# Nanobody substitutions against a Penicillium COQ10 START domain protein

Our target is the coenzyme Q-binding protein COQ10 START domain-containing protein from Penicillium.

Target sequence: MASHTFSDSKNTTRPTPNIKAKDAIFQIGSSTFISAPPTKTWDALINTSTWPTWNKFIPRVTIVAQPNTTTTDSETPLSPILQNGTRMMFHVLMDPTSPKEKFTDTSLVVTKFEPPSEENGSTGRIVWSSDFEAKDTFSPLLLTAEREHEILAVEGGSEVRNWENQIGYLAYVIRWMFGKQLNDNFELWIGGLKRFAEGDVGENGI

Starting nanobody, numbered sequentially like the target: QVQLQESGGGLVQAGGSLRLSCAASGSTGPIIYMGWYRQAPGKQREFVAISLGNVEIYAGSVKGRFTISRDNAKNTVYLQMNSLEPEDTAVYYCNVLEGFEQYWGQGTQVTVSA

None of these binders has been made or tested, so every structure and binding effect is a prediction.

## Mutant 1: T28D, F100L, E101R

We begin with T28D in CDR1, plus F100L and E101R in CDR3. T28 has no stable contact, F100 rests on the target's V173, I174 and F178, and E101 grazes its K102.

What this mutant does to predicted binding is improve it, so it becomes the running best. D28 forms a salt bridge with the target's K102. L100 trades V173 for M94 and T104, R101 brushes K102, F103 and T104, and the binder's Y37 gains a hydrogen bond to the target's S139 backbone. Charge pairing and a better-fitting side chain may both help.

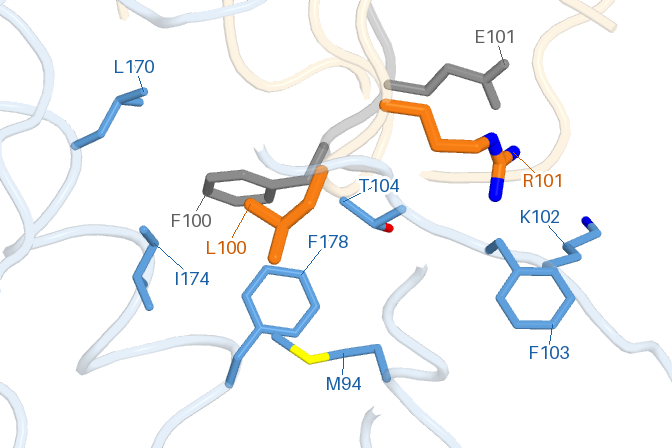
F100L and E101R, with old side chains gray, new ones orange, and target residues including M94, K102 and F178 blue. In every panel, a dashed line is a polar contact in that particular model; some don't hold up in repeat predictions, and the text doesn't count them.

## Mutant 2: R101E, Q102E

Next come R101E and Q102E in CDR3. R101 lightly touches the target's K102 through T104, while Q102 lies against its F138 and hydrogen-bonds to its D136 backbone.

If we make these substitutions, the binder is expected to bind far worse, so we drop them. E101 gains a salt bridge with the target's K102, but E102 loses the backbone bond, and both binder contacts with S139 disappear. Glutamate's side chain cannot donate a hydrogen bond as glutamine's can, and the target's D136 may repel it.

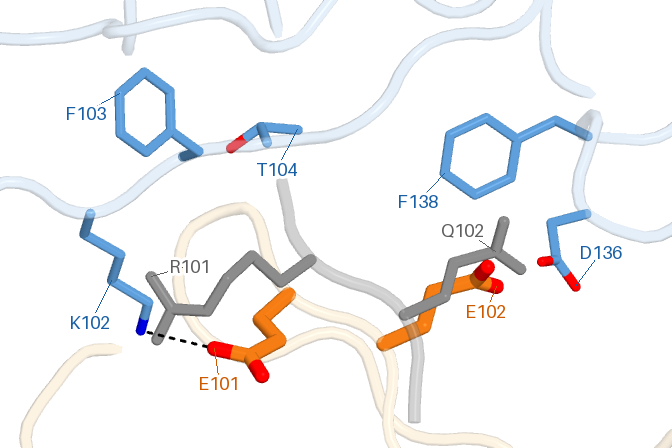
R101E and Q102E with target K102, D136 and F138.

## Mutant 3: I32L, L97V

In CDR1, I32L changes a residue touching the target's V173 and M177. In CDR3, L97V changes one spanning its F138 and L170.

The pair greatly weakens predicted binding and is set aside. L32 keeps both partners, but V97 no longer reaches L170, and the binder's Y33, Y37 and F47 lose contacts with the target's F138 and S139. Valine may be too short here.

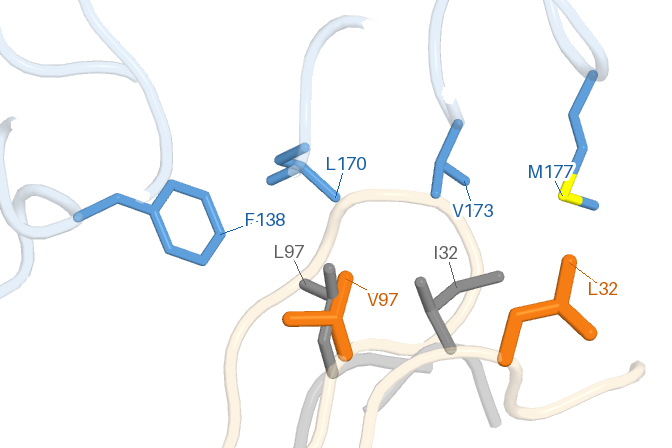
I32L and L97V with target F138, L170, V173 and M177.

## Mutant 4: D28Q, L100K

Now take D28Q and L100K. D28 pairs with the target's K102, and L100 nestles among its M94, T104, I174 and F178.

Compared with the running best, this mutant is judged far worse in predicted binding, and we leave it. Q28 has no stable partner. K100 forms a salt bridge with the target's E101 but gives up all of leucine's packing. The new ion pair apparently cannot repay both losses.

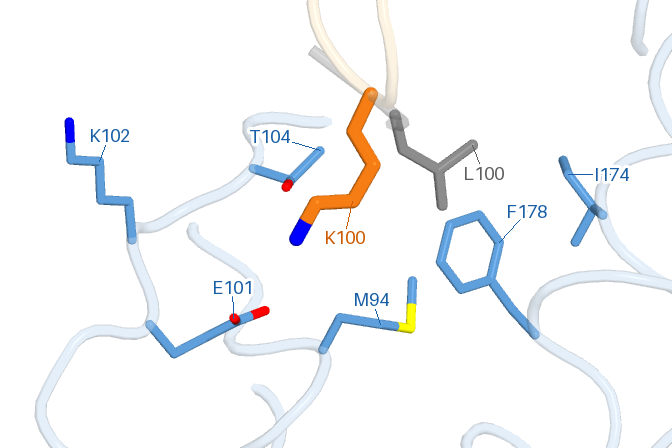
L100K with target M94, E101, I174 and F178.

## Mutant 5: L52K, G99Q

Here we combine L52K in CDR2 with G99Q in CDR3. L52 sits on the target's Y169 and L170, while G99 skims its F178.

The effect on computed binding is a large reduction, so mutant 1 stays. K52 touches only V173, Q99 grazes T104 and F178, and the binder's I32 picks up F178. The likelier culprit is lysine, whose charge is poorly suited to a hydrophobic helix face.

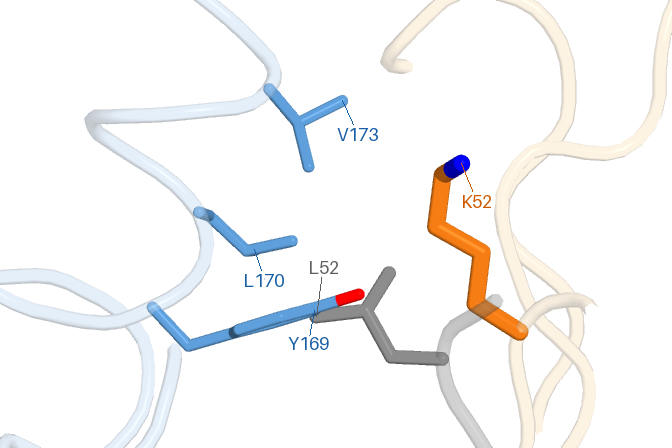
L52K with target Y169, L170 and V173.

## Mutant 6: I32L, I50L

Consider I32L in CDR1 with I50L in CDR2. I32 contacts the target's V173 and M177, and I50 its L142.

With these substitutions, we predict worse binding and keep the running best. Both leucines retain the same partners, so the contacts don't explain it. Perhaps isoleucine's branch near the backbone matters at one or both sites.

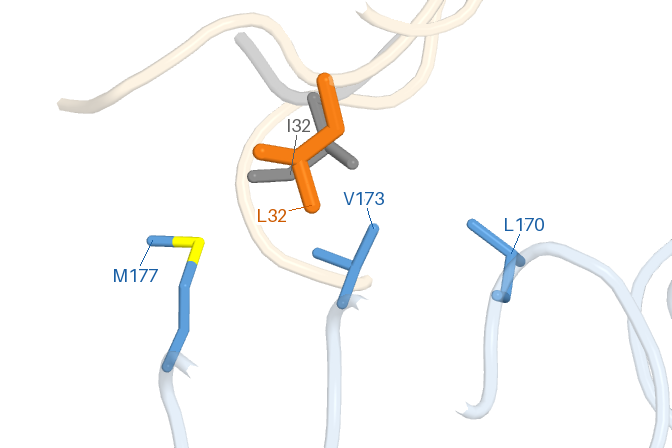
I32L with target L170, V173 and M177.

## Mutant 7: P30I, G99Q

This time G99Q comes with P30I in CDR1. P30 leans on the target's M177, and G99 just reaches its F178.

Together they improve predicted binding, giving a new running best. I30 stays on M177, while Q99 lightly touches T104 and M177. Isoleucine may fit the methionine better, though the contacts change too little to say. Glutamine is evidently acceptable at binder position 99, strengthening our suspicion of L52K in mutant 5.

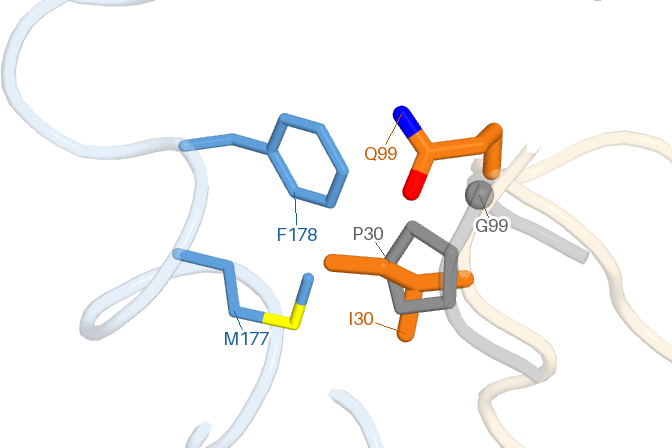
P30I and G99Q with target M177 and F178.

## Mutant 8: Q99G, L100F, R101E

Q99G, L100F and R101E restore the original CDR3. Q99 brushes the target's T104 and M177, L100 meets its I174 and F178, and R101 lies against its F103 and like-charged K102.

Against the running best, predicted binding comes out worse, so we discard all three. F100 adds V173, but G99 only grazes T104 and E101 has no stable contact. The binder's CDR1 loses its salt bridge and its I30–M177 and I32–V173 contacts, suggesting that CDR3 influences how this neighboring loop sits.

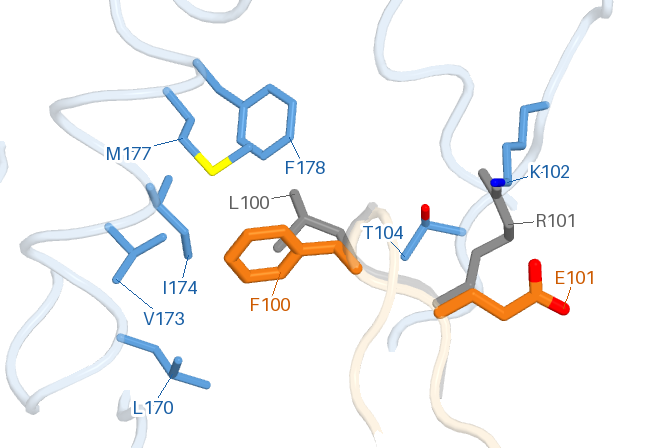
L100F and R101E with target K102, V173, I174 and F178.

## Mutant 9: N54G, E56Q

We move to N54G and E56Q in CDR2, where neither original residue holds steadily to the target.

What this does to predicted binding is essentially nothing, and mutant 7 remains the running best. Neither replacement finds a partner, which probably explains why losing a side chain and a charge matters so little.

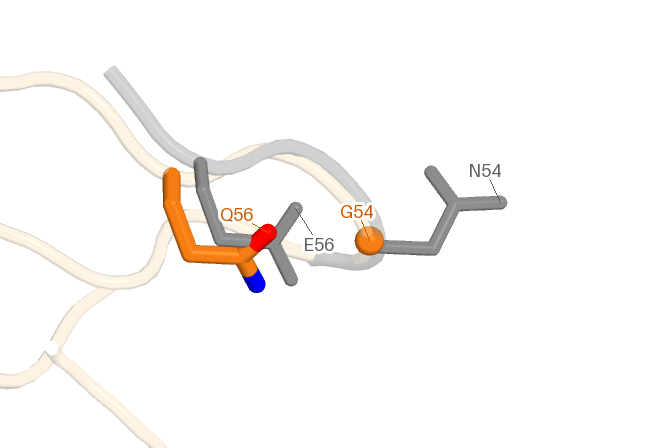
N54G and E56Q, with no target residue close enough to draw.

## Mutant 10: L52M, N54G, V55L

Staying in CDR2, we try L52M, N54G and V55L. L52 covers the target's Y169, L170 and V173, while N54 and V55 have no lasting contacts.

If all three are made, the binder is expected to bind better, and we carry them forward. M52 keeps Y169 and V173, G54 stays free, and L55 now reaches Y169. Although binder positions 33 and 52 both lose L170, the added hydrophobic cover on the tyrosine plausibly outweighs that.

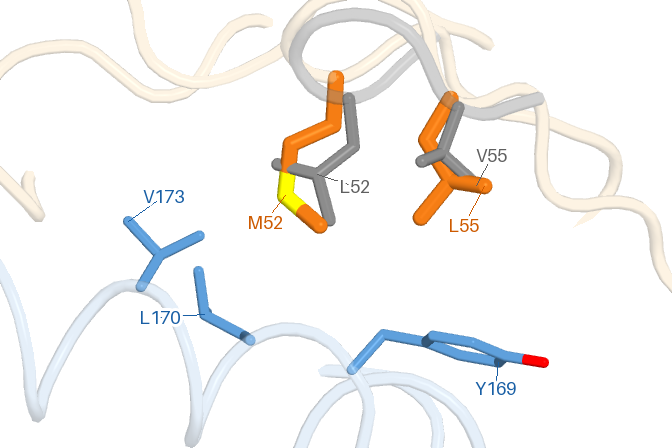
L52M and V55L with target Y169, L170 and V173.

## Mutant 11: Y33F, I50V, Y58F

Next are Y33F in CDR1, and I50V and Y58F in CDR2. Y33 contacts the target's F138 and L142, I50 its L142, and Y58 just skims its L141.

These substitutions leave predicted binding about the same, so mutant 10 stays. All three positions keep their partners, although the binder's R45 loses a salt bridge with the target's D136. The two hydroxyls and isoleucine's extra carbon seem dispensable.

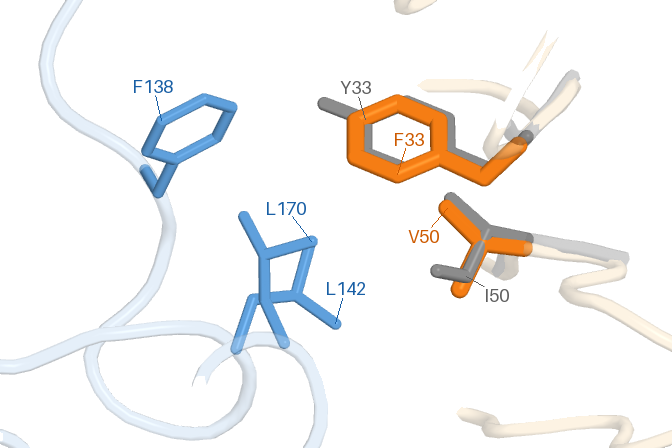
Y33F and I50V with target F138, L142 and L170.

## Mutant 12: L100F, Q102E

Back in CDR3, we pair L100F with Q102E. L100 touches the target's M94, I174 and F178, while Q102 holds its F138 and D136 backbone.

This mutant is judged far worse than the running best in predicted binding, and is dropped. F100 exchanges M94 for V173, E102 loses the hydrogen bond, and the binder's D28 and R45 lose their salt bridges. As in mutant 2, an acid beside the target's D136 looks costly, though phenylalanine may share the blame.

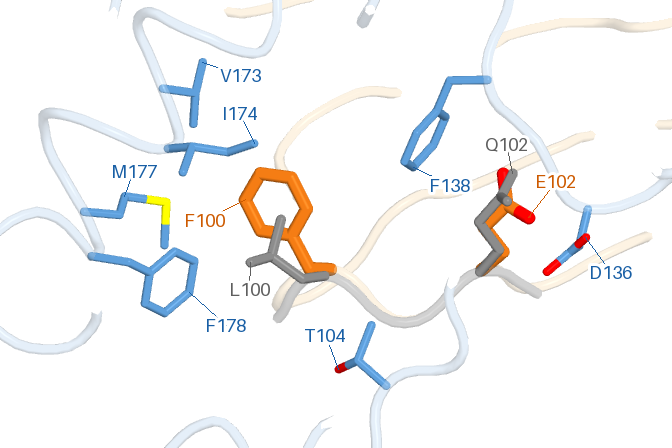
L100F and Q102E with target D136, F138, I174 and F178.

## Mutant 13: I57V, Q102Y

Now for I57V in CDR2 and Q102Y in CDR3. I57 bridges the target's L141, L142 and Y169, and Q102 engages its D136 and F138.

The predicted effect is to reduce binding sharply, so we keep neither. V57 loses L142. Y102 preserves a backbone hydrogen bond but lies against D136 instead of F138, and the binder's R101 comes off the target's K102. The bond alone seems insufficient when surrounding packing is lost.

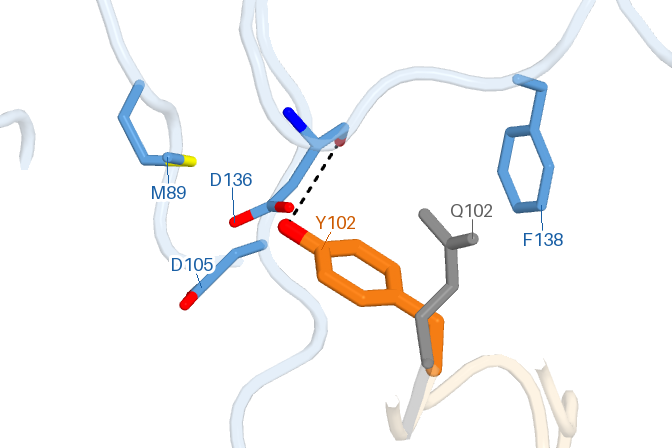
Q102Y with target D136 and F138.

## Mutant 14: Q99G, L100F

Here Q99G and L100F return, with R101 left in place. Q99 grazes the target's T104, M177 and F178, and L100 sits among its M94, I174 and F178.

With this pair, we expect worse binding, and the running best stands. G99 has no stable contact, F100 swaps M94 for V173, and CDR1 loses contacts with the target's K102, M177 and F178. Every return to F100 has broken the D28 salt bridge, hinting that the ring shifts the fit.

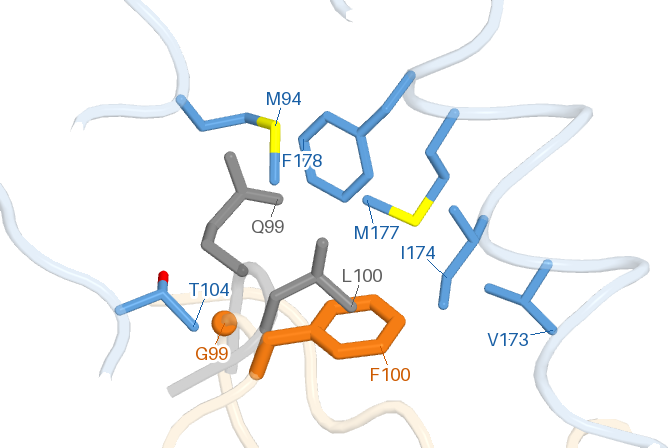
Q99G and L100F with target M94, V173, M177 and F178.

## Mutant 15: Y33W, L97Y

Take Y33W in CDR1 and L97Y in CDR3. Both original residues touch the target's F138, with Y33 also on L142 and L97 on L170.

The pair strongly weakens predicted binding and is not kept. Both replacements hold their partners, and W33 adds L170. Yet the binder's D28 and R45 salt bridges vanish, and its L100 leaves the target's I174. The extra bulk may prevent close seating elsewhere.

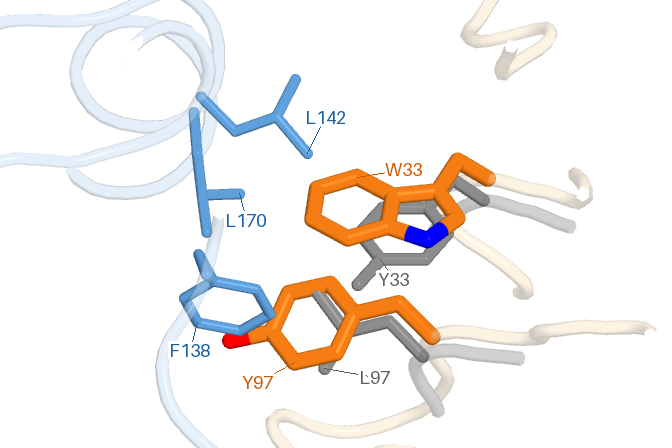
Y33W and L97Y with target F138, L142 and L170.

## Mutant 16: D28E, I57H, L100I

D28E, I57H and L100I involve all three CDRs. D28 pairs with the target's K102, I57 contacts its L141, L142 and Y169, and L100 its M94, I174 and F178.

Set against the running best, predicted binding is far worse, so we pass on it. The modelled complex is too uncertain to read contacts from. Polar histidine among hydrophobic partners is one suspect, but we cannot separate the three.

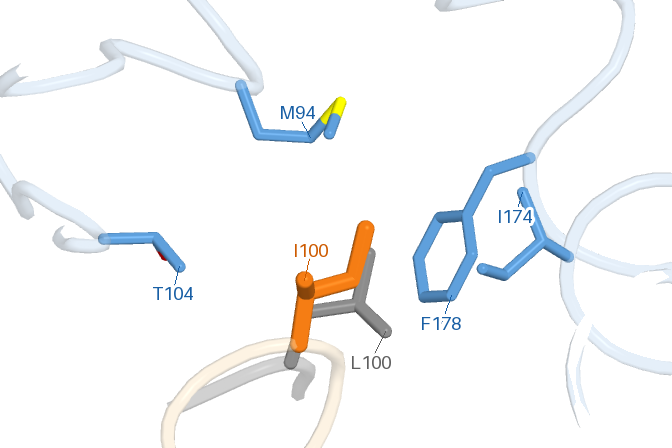
L100I with target M94, T104, I174 and F178.

## Mutant 17: I50Y, Y58I

In CDR2, we try I50Y and Y58I. I50 rests on the target's L142, and Y58 has a glancing contact with its L141.

What this does to predicted binding is reduce it, leaving the running best unchanged. Y50 still meets L142, while I58 has no stable partner. With valine tolerated and both leucine and tyrosine appearing in poorer mutants, binder position 50 may prefer a compact, beta-branched residue.

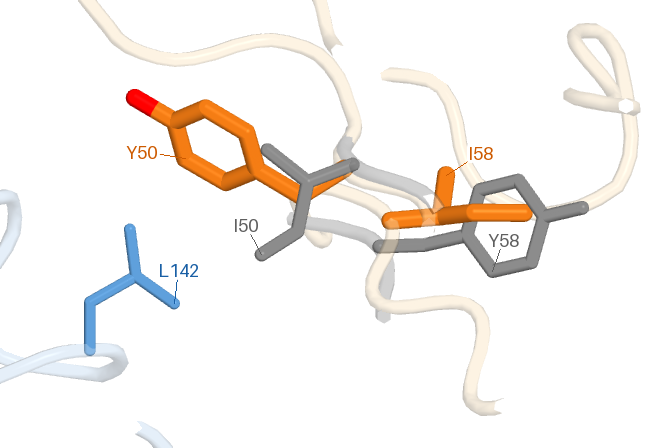
I50Y and Y58I with target L142.

## What this target wants

The overall best is mutant 10, carrying T28D, P30I, L52M, N54G, V55L, G99Q, F100L and E101R. Its interface is confidently modelled, and its predicted binding is far better than the starting design's.

Final sequence: QVQLQESGGGLVQAGGSLRLSCAASGSDGIIIYMGWYRQAPGKQREFVAISMGGLEIYAGSVKGRFTISRDNAKNTVYLQMNSLEPEDTAVYYCNVLEQLRQYWGQGTQVTVSA

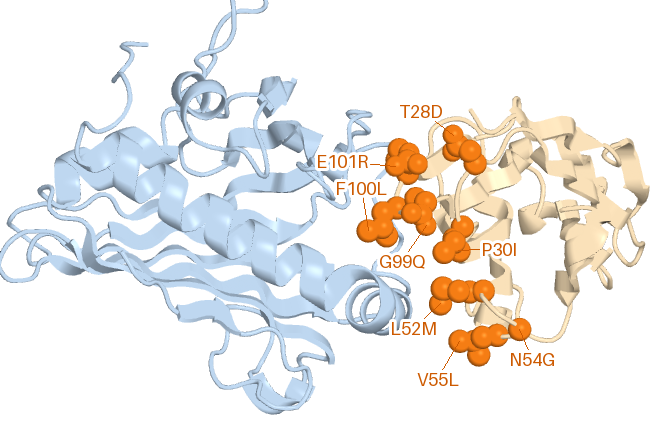
The final complex, with the target pale blue, the binder pale orange and side chains that differ from the start as orange spheres.

Because substitutions came in groups, individual preferences remain inferences. The predictions favor medium-sized hydrophobic side chains along the target's helical surface from Y169 to F178, supplied by the binder's I30, I32, M52, L55 and L100. For the target's F138, L141 and L142 loop, they favor tyrosine or phenylalanine at binder position 33, isoleucine or valine at 50, isoleucine at 57 and leucine at 97, with framework F47 alongside.

Around this core, they favor the binder's D28 paired with the target's K102, and the binder's Q102 touching both F138 and the D136 backbone. The binder's Y37 and R45 add polar contacts, while its positions 54 and 56 appear permissive.

The predictions argue against lysine at binder positions 52 and 100, phenylalanine at 100, glutamate or tyrosine at 102, leucine at 32, shortening 57 or 97, and enlarging 33 and 97 together. They favor a new contact when the rest of the interface stays seated.